Tuning a two-helix minibinder against a phage tail assembly protein

The surface covered here is a mixed one on a phage tail assembly protein from Bacillota. It combines a helix rich in lysine and arginine, a small greasy patch where a loop runs into another helix, and a short loop near the chain's end. The binder is a 70-residue minibinder that lays two helices across it. Every structure and every change in binding below was computed, not measured in a lab, so whether any of these designs really binds is unknown.

Target sequence: MAEAENKETKIVKIEDKKKDENKIKLSKTYLFEGHEVSEIDLTTLEDLTADDLIQAGKIYSNNGNISAVRELDLEYTLTVAALKSGLPIEFYHQLSAKDAMKVKNRVTTFMYGED
Starting binder: SIIIILLMILVTEYFKEQVKMETEEALQLAADDPDISEEETERQIRINSRVLRMRYRQYMRILRRLLRNQ

In the starting model, binder helix 1 set E22 and E25 near target K104 and L29 over K98, M101 and K102. Helix 2 set Q44 and I47 near N105 and T109, and V51 and L52 against L72. Each trial changed the incumbent, meaning the best design so far.

Trial 1. The substitutions were E22L/L29Y, both on helix 1. E22 rested on target L72 and formed a salt bridge with K104, while L29 covered K98, M101 and K102. The pair is predicted to be strongly deleterious, so the starting design stayed the incumbent. The model did not place either new side chain reliably, so there are no new contacts to read. One likely factor is that leucine has no charge to offer K104.

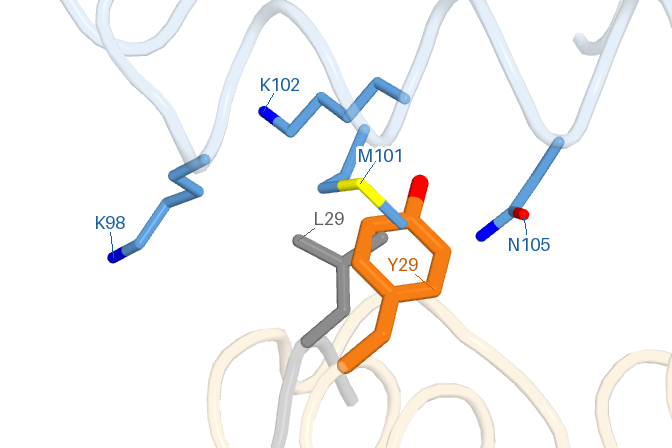
Close-up of L29Y, with the old side chain in gray, the new one in orange and target residues K98, M101, K102 and N105 in blue. The close-ups each come from a single predicted structure, whose polar contacts are dashed; the discussion ignores those that don't recur across predictions.

Trial 2. Next came E40H/R43I, near the start of helix 2. E40 made slight contact with target R106, and R43 made slight contact with T109 and E114. The modelled interface deteriorated, and the incumbent was kept. H40 only grazed E21 and R106, and I43 held no steady contact, although binder E39 picked up a salt bridge with K17. Both edits removed a charge that suited an oppositely charged neighbor, which may be why.

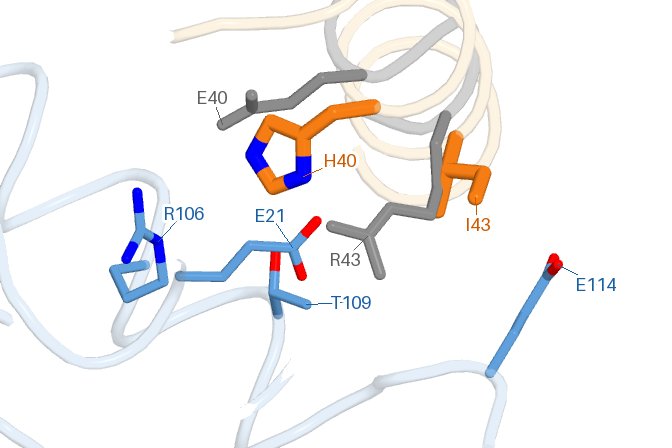
Close-up of E40H and R43I near target residues E21, R106, T109 and E114.

Trial 3. E25Q/A26V changed neighboring positions on helix 1. E25 formed a salt bridge with target K104, and A26 had no steady contact. The result was a predicted gain, and this design became the new incumbent. Q25 now lay against M101 and hydrogen-bonded to N105, V26 just reached N105, and binder R50 gained a salt bridge with E114, while D33 lost its packing against K102. A neutral amide may suit the M101 and N105 side better than a full charge, but a salt bridge was given up, so the contacts explain the gain only in part.

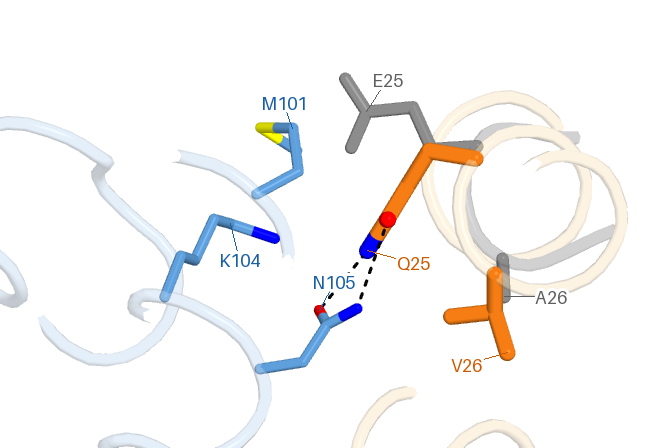
Close-up of E25Q and A26V near target residues M101, K104 and N105.

Trial 4. E22Y/V51F put an aromatic ring on each helix. E22 still touched target L72 and paired with K104, and V51 sat against L72 and Y112. This is expected to hurt badly, and the trial 3 design remained the incumbent. Y22 kept contact with L72 and K104 but without the salt bridge. F51 spread over E71, L72, T108, M111 and Y112, while R50 lost its bonds to Y112 and E114 and M54 lost Y112. More contact at 51 did not pay, perhaps because the larger ring displaced its neighbors.

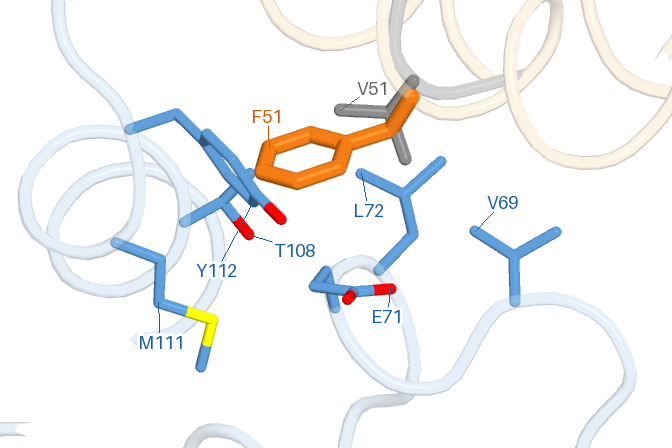
Close-up of V51F among target residues V69, E71, L72, T108, M111 and Y112.

Trial 5. V26L/L29D were both on helix 1. V26 only brushed target N105, and L29 covered K98, M101 and K102. A large predicted loss followed, and the incumbent stood. L26 behaved much as V26 had, while D29 kept only slight contact with M101 and N105. E22 came away from L72, and Q25 lost its hydrogen bond to N105. A short, charged side chain probably cannot replace leucine's greasy cover over M101, even with lysines nearby.

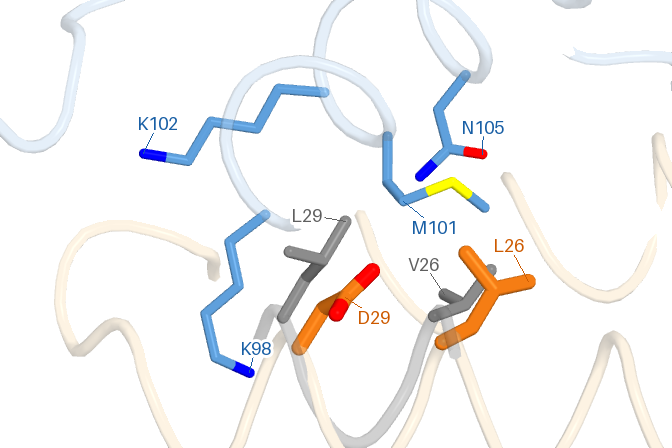
Close-up of L29D and V26L near target residues K98, M101, K102 and N105.

Trial 6. E22S/Q44R touched both helices. E22 had its usual L72 contact and K104 salt bridge. Q44 lay against target N105, hydrogen-bonded to that residue's backbone, and also hydrogen-bonded to T109. The pair is predicted to be highly deleterious, leaving the incumbent in place. Neither new side chain was placed with confidence. Charge offers a plausible reason: serine cannot pair with K104, and R44 would bring positive charge toward R106.

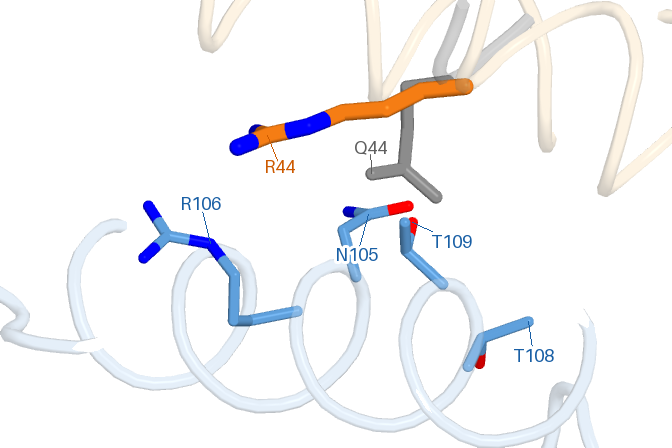
Close-up of Q44R near target residues N105, R106, T108 and T109.

Trial 7. Q25K/R43K came next. Q25 lay against target M101 and hydrogen-bonded to N105, while R43 lightly touched E21, T109, E114 and D115. The modelled interface got worse, so the incumbent held. K25 stayed against M101 but sat close to K104, and K43 kept only light contact with T109 and E114. Q44 lost its bond to the N105 backbone, and R50 its salt bridge with E114. Repulsion between K25 and K104 is the likeliest problem, though R43K may have contributed.

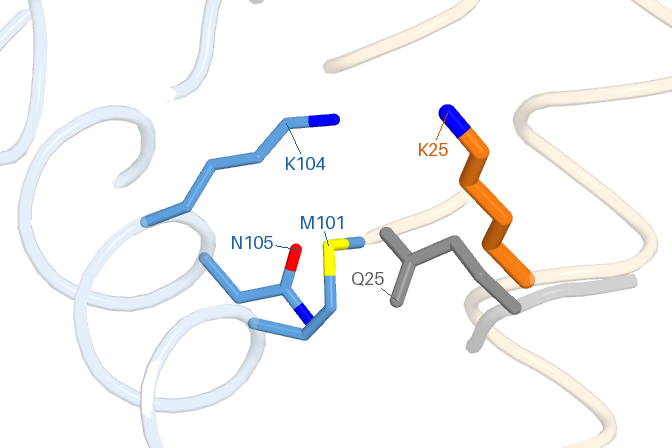
Close-up of Q25K near target residues M101, K104 and N105.

Trial 8. F15L/Q44A trimmed one side chain on each helix. F15 sat against target V69, and Q44 made its packing and hydrogen bonds with N105 and T109. The computed loss was large, and the incumbent was unchanged. L15 only grazed V69, A44 touched nothing steadily, and R50 again lost its salt bridge with E114. Alanine cannot hydrogen-bond through its side chain, and leucine lacks phenylalanine's ring, so either edit could have contributed.

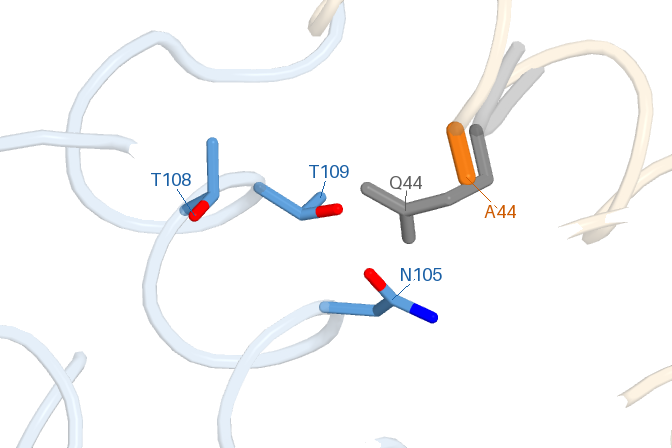
Close-up of Q44A near target residues N105, T108 and T109.

Trial 9. S37W/R55M paired a loop position with one on helix 2. S37 hardly met target K17, while R55 lay along V69 and formed a salt bridge with E71. These substitutions are expected to hurt, and the incumbent stayed put. W37 did settle against K17, and M55 kept its hold on V69 but had no charge for E71. That missing salt bridge is a reasonable suspect, and the new tryptophan contact did not make up for it.

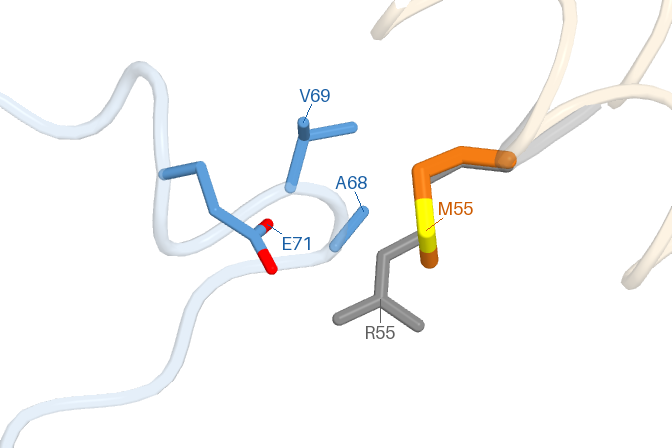
Close-up of R55M near target residues A68, V69 and E71.

Trial 10. Y14V/D35A followed. Y14, on helix 1, rested on target A68, and D35, in the loop between the helices, came only marginally close to K25. The outcome was a predicted loss, with no change of incumbent. Neither V14 nor A35 kept a steady contact. Valine is probably too small to reach A68 from position 14, but the pairing leaves D35A's share open.

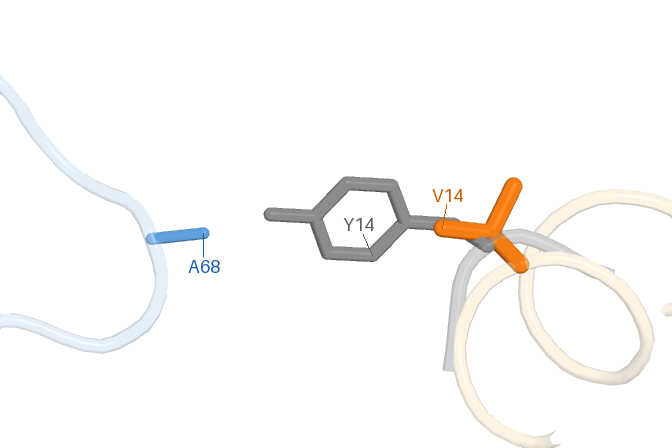
Close-up of Y14V beside target residue A68.

Trial 11. Q25G/V51L changed one residue on each helix. Q25 had its M101 packing and N105 hydrogen bond, and V51 its contact with L72 and Y112. The pair is predicted to be deleterious, and the incumbent survived. G25 touched nothing steadily, whereas L51 met the same two target residues as valine. Around them, E22 lost L72 and M54 lost Y112. Glycine has no side chain to replace glutamine's contacts, which may account for much of the loss.

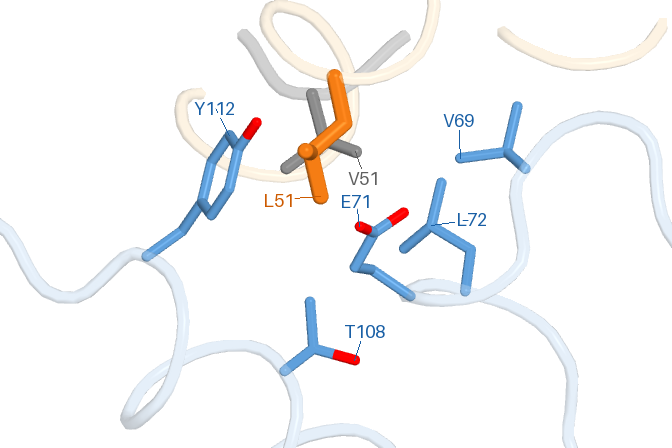
Close-up of V51L among target residues V69, E71, L72, T108 and Y112.

Trial 12. L29N/R50T were tried together. L29 covered target K98, M101 and K102, while R50 hydrogen-bonded to the Y112 backbone and formed a salt bridge with E114. The modelled interface deteriorated, and the incumbent remained. N29 made only light contact with K98, M101, K102 and N105, and T50 had no steady contact, although D33 regained packing on K102. Asparagine is polar and smaller than leucine, and threonine has no charge for E114, so both changes plausibly cost something.

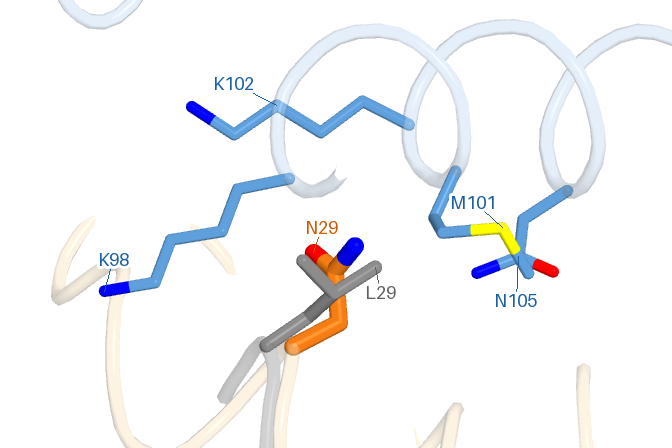
Close-up of L29N near target residues K98, M101, K102 and N105.

Trial 13. D33A/I47W joined a loop edit to one on helix 2. D33 formed a salt bridge with target K102, and I47 lay against T109. The prediction was a severe loss, so the incumbent was retained. Neither new residue had a reliable placement, so the contacts cannot say why. Alanine does remove the charge facing K102, and tryptophan is much bulkier than isoleucine.

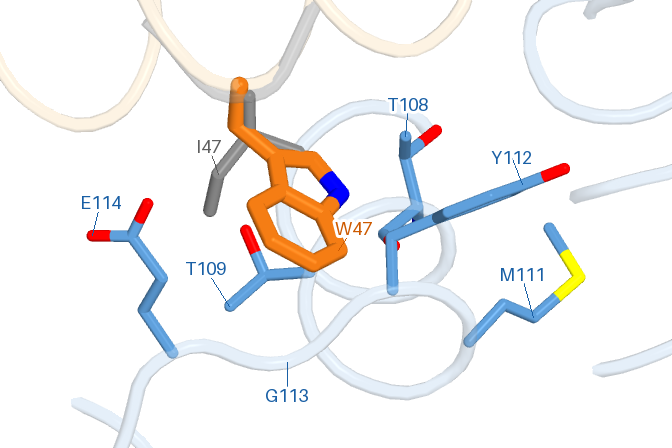
The I47W variant laid onto the earlier design's pose, near target residues T108, T109, M111, Y112, G113 and E114.

Trial 14. L29F/L52F swapped a leucine for phenylalanine on each helix. L29 covered target K98, M101 and K102, and L52 sat against V69 and L72. The modelled interface is much poorer, and the incumbent was not displaced. The model settled on no dependable position for either ring. Both sites may be too snug for a wider aromatic side chain, but that is only a guess from size.

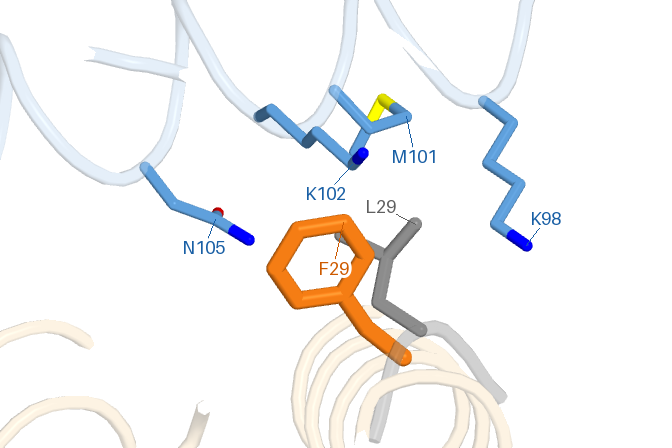
Close-up of L29F near target residues K98, M101, K102 and N105.

Trial 15. I5E/E22L were both on helix 1. I5 had no steady contact with the target, and E22 had its L72 contact and K104 salt bridge. A large loss is predicted, and the incumbent stayed. E5 still touched nothing, and L22 kept L72 but not K104. N48 lost L72, while D33 regained packing on K102. The missing salt bridge fits the result, though I5E could have acted through the binder's own fold.

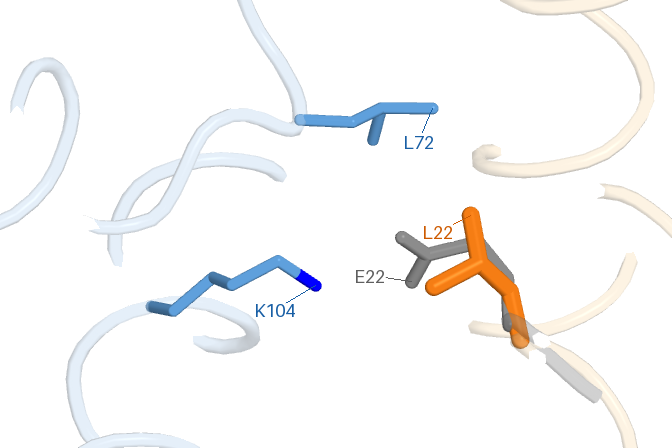
Close-up of E22L near target residues L72 and K104.

Trial 16. Q44E/I47V lay one helical turn apart on helix 2. Q44 packed against target N105, with hydrogen bonds to its backbone and to T109, and I47 lay against T109. The pair is predicted to be beneficial, and this design became the new incumbent. E44 formed a salt bridge with R106 while touching N105 and T109, and V47 reached both T108 and T109. D33 and E40 also gained packing, on K102 and R106, though E39 now sat near the like-charged E21. The new charge pairing with R106 is the likeliest source of the gain, but the two edits were not separated.

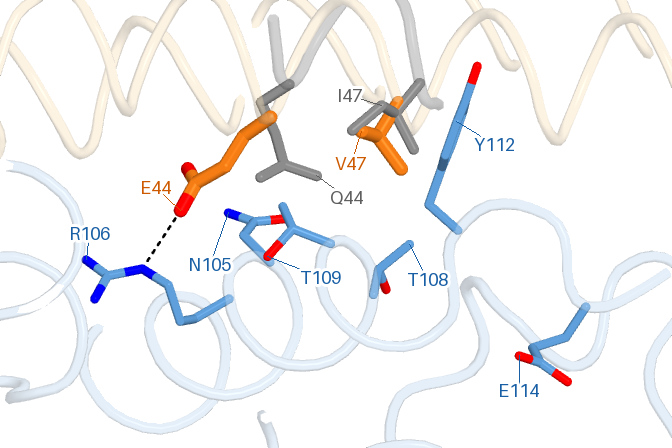
Close-up of Q44E and I47V near target residues N105, R106, T108, T109, Y112 and E114.

Trial 17. D35G/E39R were next. D35 barely reached target K25, and E39 sat close to E21, negative beside negative. Together they are predicted to be neutral, so the incumbent was kept. G35 had no steady contact, while R39 formed a salt bridge with E21. Removing a repulsion and adding a salt bridge would normally be expected to help, and the contacts do not show why it didn't.

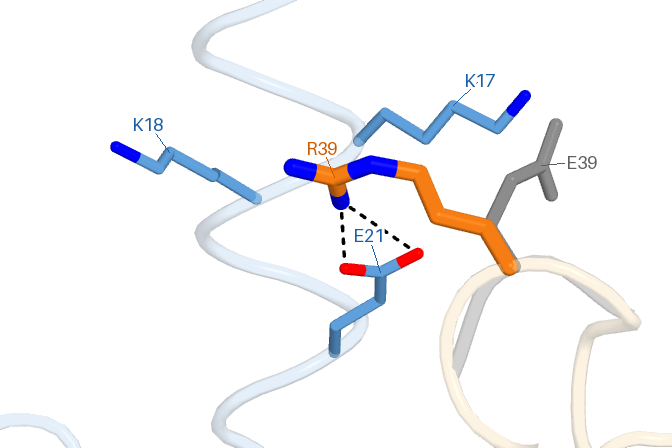
Close-up of E39R near target residues K17, K18 and E21.

Trial 18. E22L/D32W were both on helix 1. E22 had its L72 contact and K104 salt bridge, and D32 formed a salt bridge with target K98. This is expected to hurt a great deal, and the incumbent stood. L22 made only faint contact with L72 and K104. W32 lay against S27 and K98, while Q25 lost its bond to N105 and D33 its packing on K102. Two acidic partners for target lysines vanished at once, a likely reason for the size of the loss.

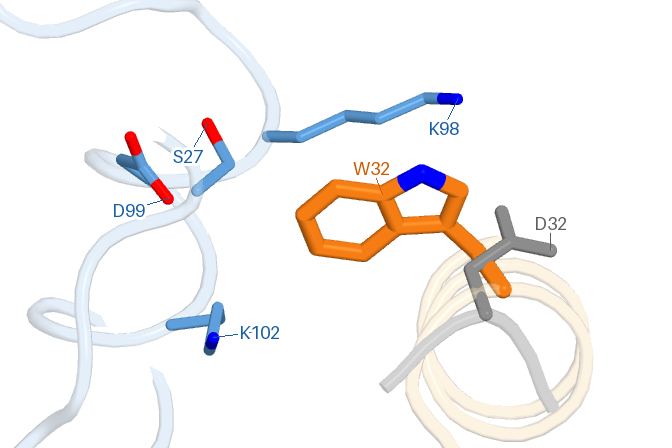
Close-up of D32W near target residues S27, K98, D99 and K102.

The overall best was therefore the trial 16 design, which carries E25Q/A26V/Q44E/I47V and is predicted to bind far better than the start.

Final binder: SIIIILLMILVTEYFKEQVKMETEQVLQLAADDPDISEEETEREIRVNSRVLRMRYRQYMRILRRLLRNQ

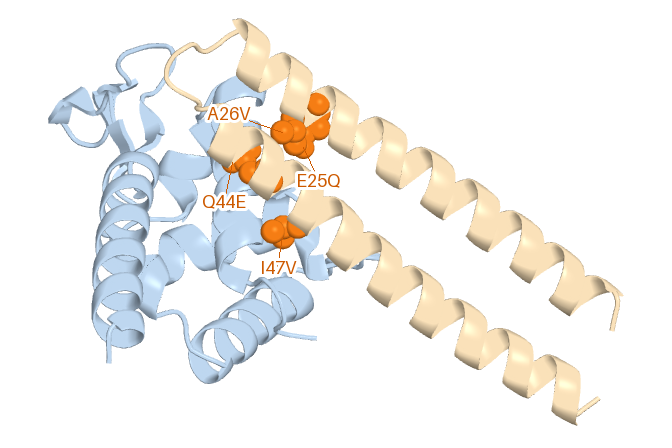
The whole final complex, with the target in pale blue, the binder in pale orange and the side chains that differ from the start as orange spheres.

What does this target want from a binder? The predictions favor acidic side chains facing its basic helix. E22 is the steadiest case: leucine, tyrosine and serine there all came with large predicted losses, though always alongside another edit. D32 and D33 face K98 and K102 and look worth keeping, on the evidence of one paired trial each. At 44, glutamate near R106 is favored over glutamine, while arginine and alanine came with large losses. Acid is not the answer everywhere, since neutral Q25 did better than glutamate, lysine or glycine, again only in pairs.

Between those charges, the predictions favor greasy side chains of the right size. L29 over M101 outdid tyrosine, phenylalanine, aspartate and asparagine. V51 and L52 cover L72, and none of the bulkier replacements tried at either position helped. V47 suits T108 and T109, where tryptophan fared badly. F15 on V69 and Y14 near A68 also seem worth holding. R55 is favored for meeting both V69 and E71, and R43 and R50 for their acidic neighbors.

What to avoid, then, is positive charge near K104 or R106, lost acids opposite the lysines, and oversized rings in the snug greasy spots. Most edits came in pairs, so these remain leanings until each is tested alone.